# Mutating an antibody Fv against bacterial single-stranded DNA-binding protein

The target is a bacterial single-stranded DNA-binding protein: MPMRTKESLWGFFASDPQLSFNEDGEARMFAWIGQEQFERNPDGSFTQGETKFYPFKMFRRSAEHAYEKFARGDNFVASGHVQKFSYTKNGETVSGEEFIATHIGPDAARTSYAVDRGRSRSQQVESAPIEAPDPTLPQQPSPRPMTL

The starting Fv, numbered sequentially along each chain, is: VH: QVQLQQSDAELVKPGASVKISCKASGYTFTTYTMHWVKQKPEQGLEWIGYIKLGSGNTKYNEKFKGKATLTADKSSSTAYMQLNSLTSEDSAVYFCKMRPPGYWGQGTTLTVSS VL: DIVMTQSQKFMSTSLGNRVSVTCKASQNIFNLLAWFQQKPGQSPKTLIYSATNRFSGVPDRFTGSGSGTDFTLTINNVQSEDLAEYFCQQTFQPPYTFGGGTKLEIK

Folding the sequences together gives this model.
Amino acid sequence: MPMRTKESLWGFFASDPQLSFNEDGEARMFAWIGQEQFERNPDGSFTQGETKFYPFKMFRRSAEHAYEKFARGDNFVASGHVQKFSYTKNGETVSGEEFIATHIGPDAARTSYAVDRGRSRSQQVESAPIEAPDPTLPQQPSPRPMTL
Amino acid sequence: QVQLQQSDAELVKPGASVKISCKASGYTFTTYTMHWVKQKPEQGLEWIGYIKLGSGNTKYNEKFKGKATLTADKSSSTAYMQLNSLTSEDSAVYFCKMRPPGYWGQGTTLTVSS
Amino acid sequence: DIVMTQSQKFMSTSLGNRVSVTCKASQNIFNLLAWFQQKPGQSPKTLIYSATNRFSGVPDRFTGSGSGTDFTLTINNVQSEDLAEYFCQQTFQPPYTFGGGTKLEIK
């Protein structure tokens, strides 16, 4: 099975996330996000161009999590896809782009944060059921270093 | 129907503290943000801050930092606002407002009088 | 802080007329604006969110329009129960500031 990939988007929240629920009780998160633009000058330096703003959406549980954890000004990296849209308003076609994300995290280079790792196995040792080990194959590759 | 029931009116002396509650009922979704708003009779509406019920994360209008403290009890769906070091300038009607979708509580009148 | 200006503090109209309440933001707030109605002695009631979306149970005669910095609440076929004060609020960035309000009188 090939590696599962999606498009990535990085930027900052230009607005606080907005939360709503549809008739089926499914969450939807909406925000405006911004992307700073940089242009390379002939001397190798960079000039900041006009920041561009786009609609950003998430759905269901990821929307609830993002709503709870992100705020205006936060720098992020998200995985999802660009969705193009168009519609007619007053006889004119209006078109644009929005990003539909399924995964999001803080942009580590631009964010100070802590990861809560305290929910690992530890706490229910004696009362934990003696759960049979998975009879499948042993774990194999050396773990990749995934320290934060 | 979603309803926001706020605690009763308060009459307090300068320098005291008060804790106003806002209980949500009839809401069936997993989370919401509770906003707090101040209204004085001759003045408009001022946004005080919010608390996200799920995470407990807060944000305050700088004007109310140190004056207001927002907390919530997720198990009872109740948000609280504590106002400290009360003065006559704190006499107002205080509203809670739930987002989503946009329901308002009935208001709590606070009178600070010596 | 983003300043929200409602330039008309008072408006007077007759039953059945159409009125427009305006609200101007001191900077671009995209579509992140809400409208509220407050009847005398009552708490506010949400009418419009995201500039144009009618809140549940709000009559069709209330419509919102605008984006960027200039926003309008239009009340068509004004009814006697529309006697109220109308406020806008930007929901783009904290502090989430309100307009000064517009009192609508029915004559």
């Amino acid at each position: 099975m090939p590696m599962r990939t999606k498009e990535s988007l990085w930027g900052f929240f230009a607005s606080d996330p907005q939360l709503s629920f549809n008739e089926d009780g499914e969450a939807r998160m909406f925000a405006w996000i911004g992307q700073e633009q940089f242009e390379r000058n002939p001397d190798g330096s960079f000039t900041q161009g006009e920041t561009k703003f786009y609609p950003f959406k998430m759905f269901r549980r990821s929307a609830e999590h993002a709503y709870e954890k992100f705020a205006r000004g936060d720098n992020f990296v998200a995985s999802g896809h660009v969705q193009k849209f168009s519609y007619t308003k007053n006889g004119e076609t209006v078109s644009g782009e929005e990003f539909i994300a399924t995964h999001i995290g803080p942009d580590a280079a631009r964010t100070s944060y802590a990861v809560d790792r305290g929910r690992s196995r530890s706490q229910q040792v004696e009362s934990a059921p003696i759960e049979a080990p998975d009879p499948t194959l042993p774990q194999q590759p050396s773990p990749r270093p995934m320290t934060l | 129907q979603v309803q926001l029931q706020q605690s009763d009116a308060e009459l307090v002396k300068p320098g005291a503290s008060v804790k106003i509650s806002c209980k949500a009922s009839g809401y069936t979704f997993t989370t919401y943000t509770m906003h707090w708003v101040k209204q004085k009779p001759e003045q408009g509406l001022e946004w005080i801050g919010y608390i996200k019920l799920g995470s407990g994360n807060t944000k305050y209008n700088e004007k109310f930092k140190g004056k207001a403290t927002l907390t919530a009890d997720k198990s009872s769906s109740t948000a609280y606002m504590q106002l400290n070091s009360l003065t006559s300038e704190d006499s107002a009607v205080y509203f809670c407002k739930m987002r989503p979708p946009g329901y308002w509580g009935q208001g709590t009148t606070l009178t600070v009088s010596s | 802080d983003i300043v929200m200006t409602q330039s008309q503090k008072f408006m007077s109209t007759s039953l059945g007329n159409r009125v427009s309440v305006t609200c101007k933001a001191s900077q671009n707030i995209f579509n992140l604006l809400a409208w509220f109605q407050q009847k005398p002695g009552q708490s506010p009631k949400t009418l419009i969110y995201s500039a144009t979306n009618r809140f549940s149970g709000v009559p069709d005669r209330f419509t919102g329009s605008g984006s960027g910095t200039d926003f309008t609440l239009t009340i068509n076929n004004v009814q006697s129960e529309d006697l109220a004060e109308y406020f806008c609020q930007q929901t783009f960035q904290p502090p989430y500031t309100f307009g000064g309000g517009t009192k609508l009188e029915i004559k």

All structures and binding changes here are computed predictions, not measurements.

## VL Y96F

After VL Y96F, the binder is predicted to hold the target about as tightly as the starting design, which remains the running best. Without its hydroxyl, this CDR-L3 residue packs against target D16 instead of hydrogen-bonding to it. New contacts may compensate, including a backbone hydrogen bond between VL F92 and D16.

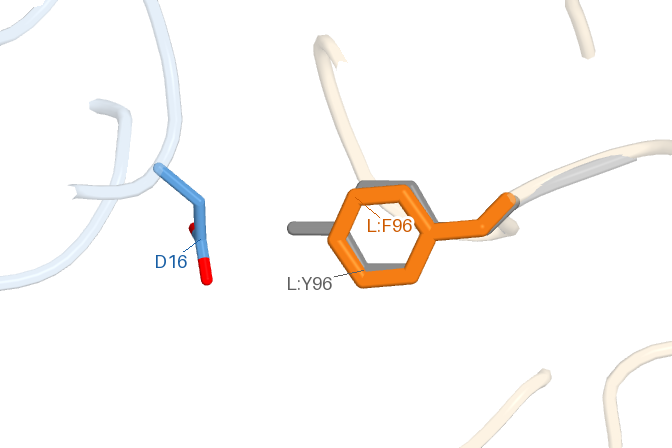
VL Y96F beside target D16, with the old side chain gray, the new one orange and the target blue. Each close-up shows one of several predicted models, with close polar atoms joined by dashes; a bond that most other predictions lack is treated as absent in the text.

## VH F29Q and VH T33F

With VH F29Q and T33F, predicted binding ends up far worse, and both are dropped. In CDR-H1, F29 originally packs against target F21 and G25, while T33 hydrogen-bonds to target Y67. The variant cannot be placed reliably on the target. Lost packing or crowding by the new ring could be responsible, but the mutations cannot be separated.

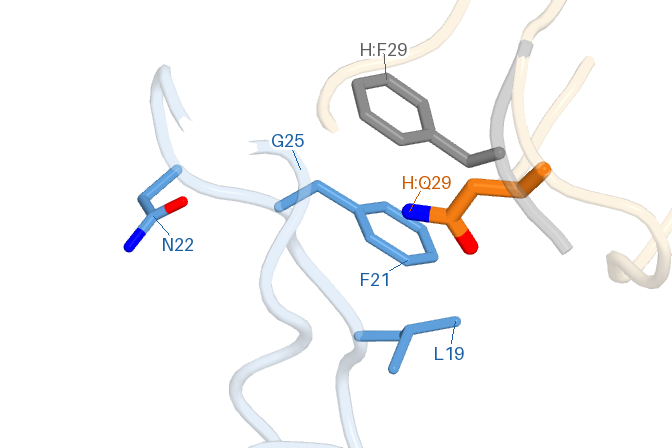
VH F29Q, laid onto the earlier design's pose, with target L19, F21, N22 and G25.

## VL F92S

The VL F92S variant's affinity is estimated to be higher, making it the running best. This CDR-L3 position gives up packing on target A14 and S15 for a backbone-to-backbone hydrogen bond with D16. Meanwhile, VL F30 gains contact with target A14, and VL L32 with Q18. Removing the bulky ring probably lets these loops settle closer.

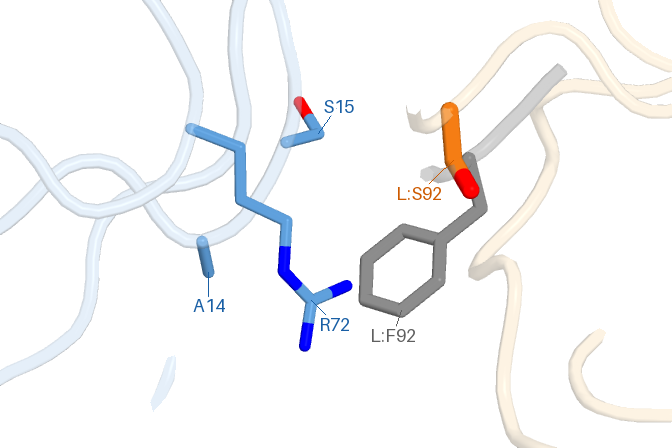
VL F92S with target A14, S15 and R72.

## VH G54N

Carrying VH G54N, the binder is expected to attach about as firmly as before, so glycine stays. The backbone of G54 in CDR-H2 hydrogen-bonds to target E68, whereas asparagine only grazes it. VH S55 also loses its backbone bond to E68, yet these losses carry no clear predicted cost.

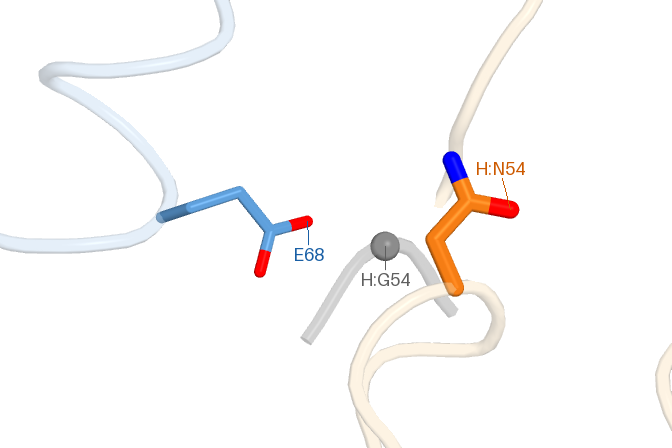
VH G54N beside target E68.

## VH F29K

The VH F29K variant probably binds better in the prediction and becomes the running best. Lysine packs against target F21 and G25 just as phenylalanine does, so the contacts do not readily explain the gain. Its methylene chain may replace the ring while its charged tip suits an acidic neighborhood.

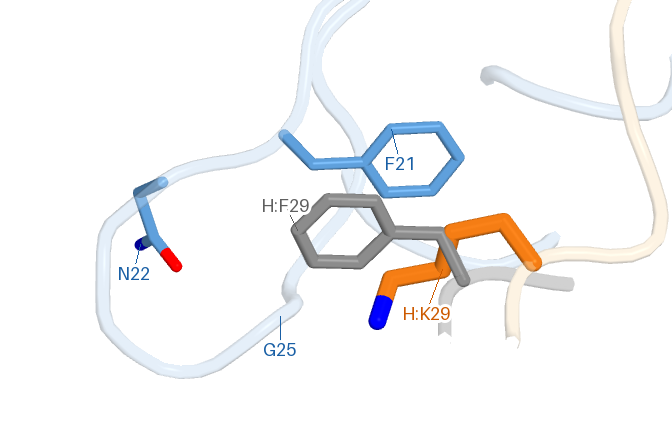
VH F29K with target F21, N22 and G25.

## VH R99D and VL P94A

After VH R99D and VL P94A, the modelled binder holds on more tightly, and both enter the running best. In CDR-H3, VH position 99 loses its hydrogen bond to target Q18 but keeps a backbone bond to Y67. In CDR-L3, VL position 94 only brushes target D16 either way. VH S55 gains packing on target E68, and VL Y96 on D16. The interface may seat better overall, but neither mutation can be credited alone.

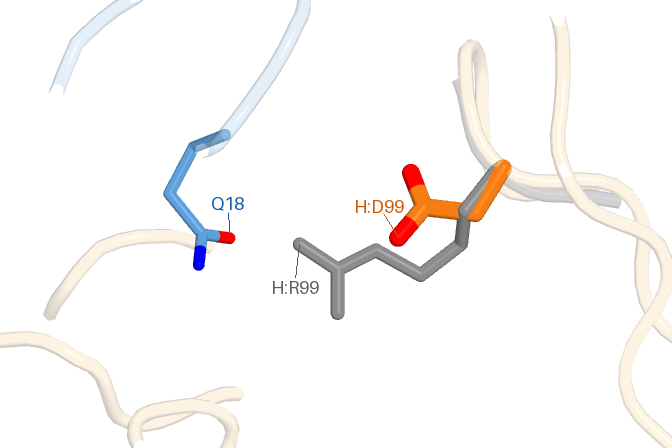
VH R99D beside target Q18.

## VH L53S

As for VH L53S, predicted binding ends up about the same, and leucine is kept. Both side chains in this CDR-H2 position hardly reach target E68, which probably explains the tolerance, although VH S55 loses its packing there.

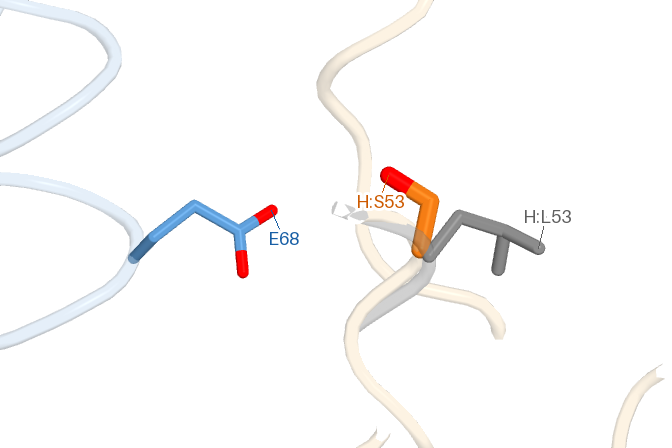
VH L53S beside target E68.

## VL L32I

The VL L32I variant's estimated affinity is close to that of the running best, which stands. In CDR-L1, both isomers pack against target Q18 and W32, as suits their similar size and hydrophobicity. Extra contacts, including a hydrogen bond from VL T91 to Q18, bring no clear predicted benefit.

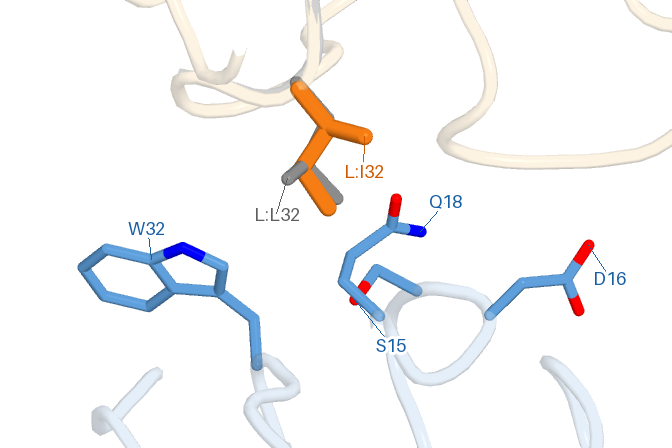
VL L32I with target S15, D16, Q18 and W32.

## VH K29R

Carrying VH K29R, the binder should attach with similar firmness, by prediction, so lysine stays. In the running best, K29 packs on target F21 and G25 and now also hydrogen-bonds to the G25 backbone. Arginine retains only the F21 packing, suggesting that a long, positive side chain matters more than the G25 contacts.

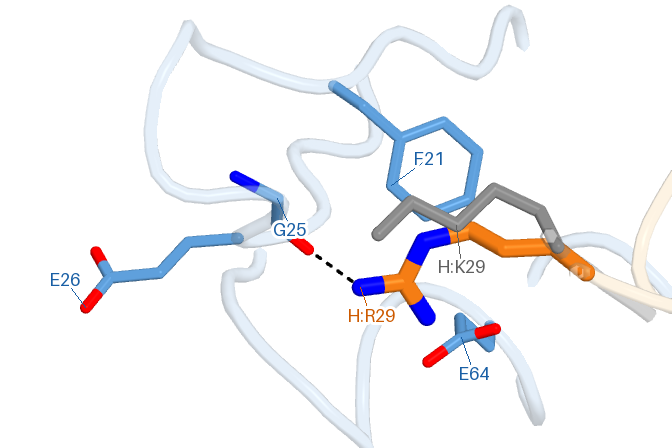
VH K29R with target F21, G25, E26 and E64.

## VL T91N

The VL T91N variant is computed to bind about equally and is not retained. This CDR-L3 residue hydrogen-bonds to target Q18 through its backbone, which asparagine does just as well. VH K29 loses its bond to target G25, again without evident cost.

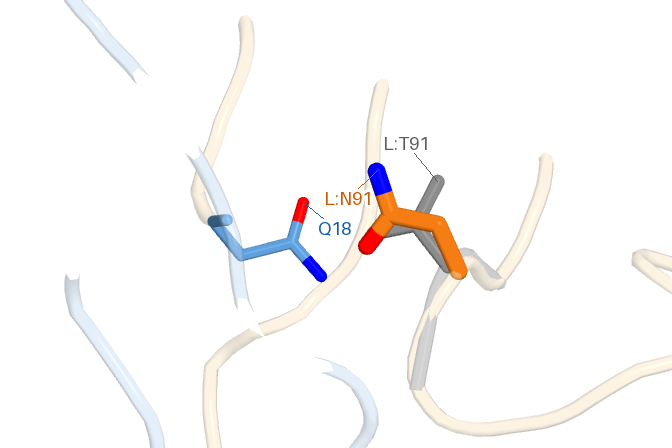
VL T91N beside target Q18.

## VL L32G and VL S92T

After VL L32G and S92T, the predicted grip is about as tight as that of the running best, so neither is kept. Glycine abandons leucine's packing on target Q18 and W32. Threonine preserves the backbone bond to target D16 and adds packing on S15. The gain may offset the loss, or both may be minor.

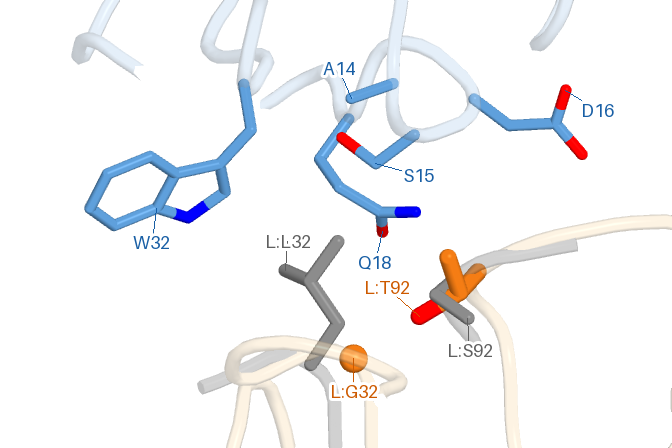
VL S92T and L32G with target A14, S15, D16, Q18 and W32.

## VH G54Y and VL F30Q

With VH G54Y and VL F30Q, the binder is predicted to bind far worse, and both are discarded. In CDR-L1, F30 packs against target A14, W32 and F53, while glutamine reaches only W32. Tyrosine at VH 54 loses the backbone bond to target E68, and VH S55 loses its packing there.

Because asparagine at VH 54 sheds the same bond harmlessly, I suspect the lost aromatic packing. Tyrosine's bulk could also contribute.

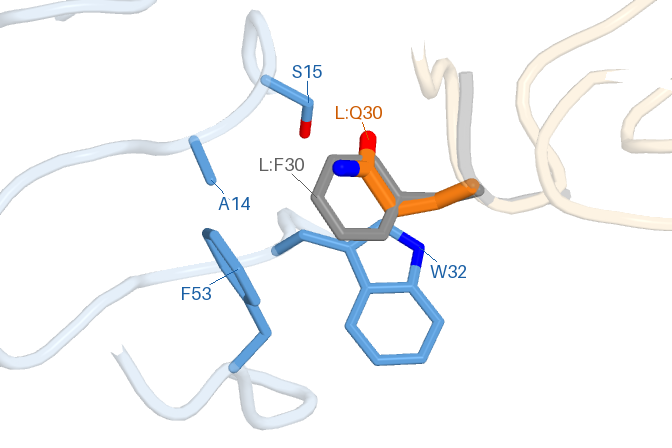
VL F30Q with target A14, S15, W32 and F53.

## VH G54S and VH K59R

With VH G54S and K59R, estimated affinity is close to that of the running best, which is unchanged. In CDR-H2, K59 by now only skims target A71, whereas arginine forms a salt bridge with D16. Serine loses glycine's backbone bond to target E68, and VH S55 loses its packing. The salt bridge gives no net predicted gain in this pairing.

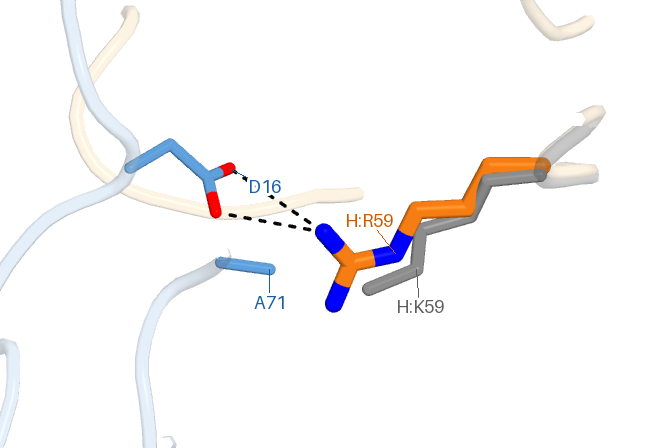
VH K59R with target D16 and A71.

## VH T31V

Carrying VH T31V, the binder is expected to attach about as firmly, and threonine stays. Valine has nearly the same shape and preserves this CDR-H1 residue's packing on target L19, E64, Y67 and E68, but cannot hydrogen-bond to E64. The bonds from VH K29 to target G25 and VH G54 to E68 also disappear. Shape seems to matter more here than the hydroxyl.

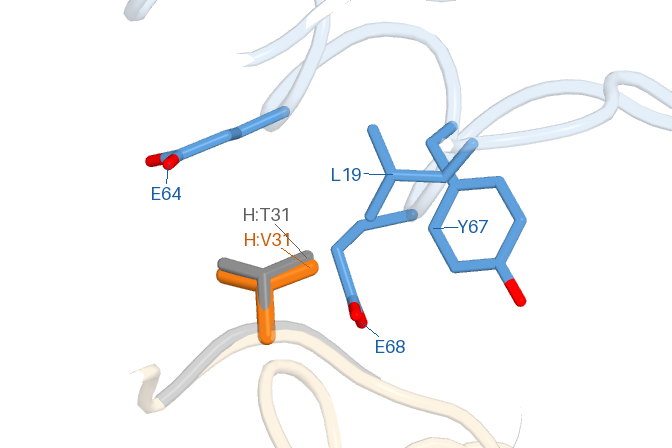
VH T31V with target L19, E64, Y67 and E68.

## The final design

The best design combines VH F29K and R99D with VL F92S and P94A. It is predicted to bind far better than the start, with a confidently modelled interface.

Its sequence is: VH: QVQLQQSDAELVKPGASVKISCKASGYTKTTYTMHWVKQKPEQGLEWIGYIKLGSGNTKYNEKFKGKATLTADKSSSTAYMQLNSLTSEDSAVYFCKMDPPGYWGQGTTLTVSS VL: DIVMTQSQKFMSTSLGNRVSVTCKASQNIFNLLAWFQQKPGQSPKTLIYSATNRFSGVPDRFTGSGSGTDFTLTINNVQSEDLAEYFCQQTSQAPYTFGGGTKLEIK

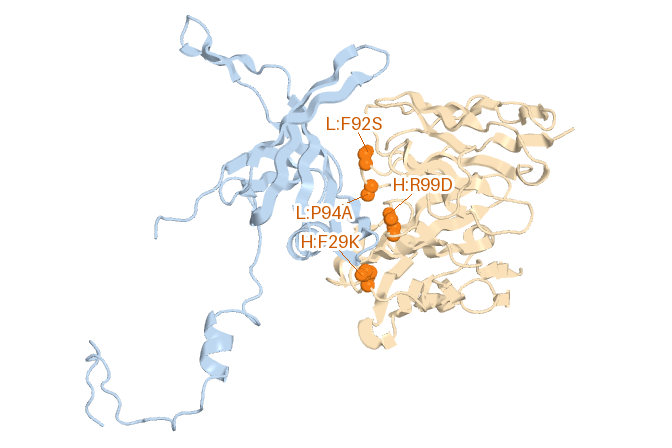
The whole final complex, with the target pale blue, the binder pale orange and side chains that differ from the start as orange spheres.

## What this target wants

The predictions favor a long, positive side chain at VH 29 against target F21, and a small one at VL 92, whose backbone pairs with target D16. They also favor VH D99 and VL A94, tested only together.

The target's helix around E64, Y67 and E68 is held by VH T31, T33, K52 and S55. VH 31 appears to need only a compact, branched side chain. The favored models also keep VL F30 against target W32 and F53, VH P100 against L19 and F21, and VL Q93 hydrogen-bonded to R72, though the last two are untested.

The predictions argue against combining VH F29Q with T33F, or VH G54Y with VL F30Q. It therefore seems prudent to keep VH 33 and 54 small and VL 30 aromatic. Individual hydrogen bonds often come and go with little predicted effect, so an extra polar contact is a weak reason to choose a mutation.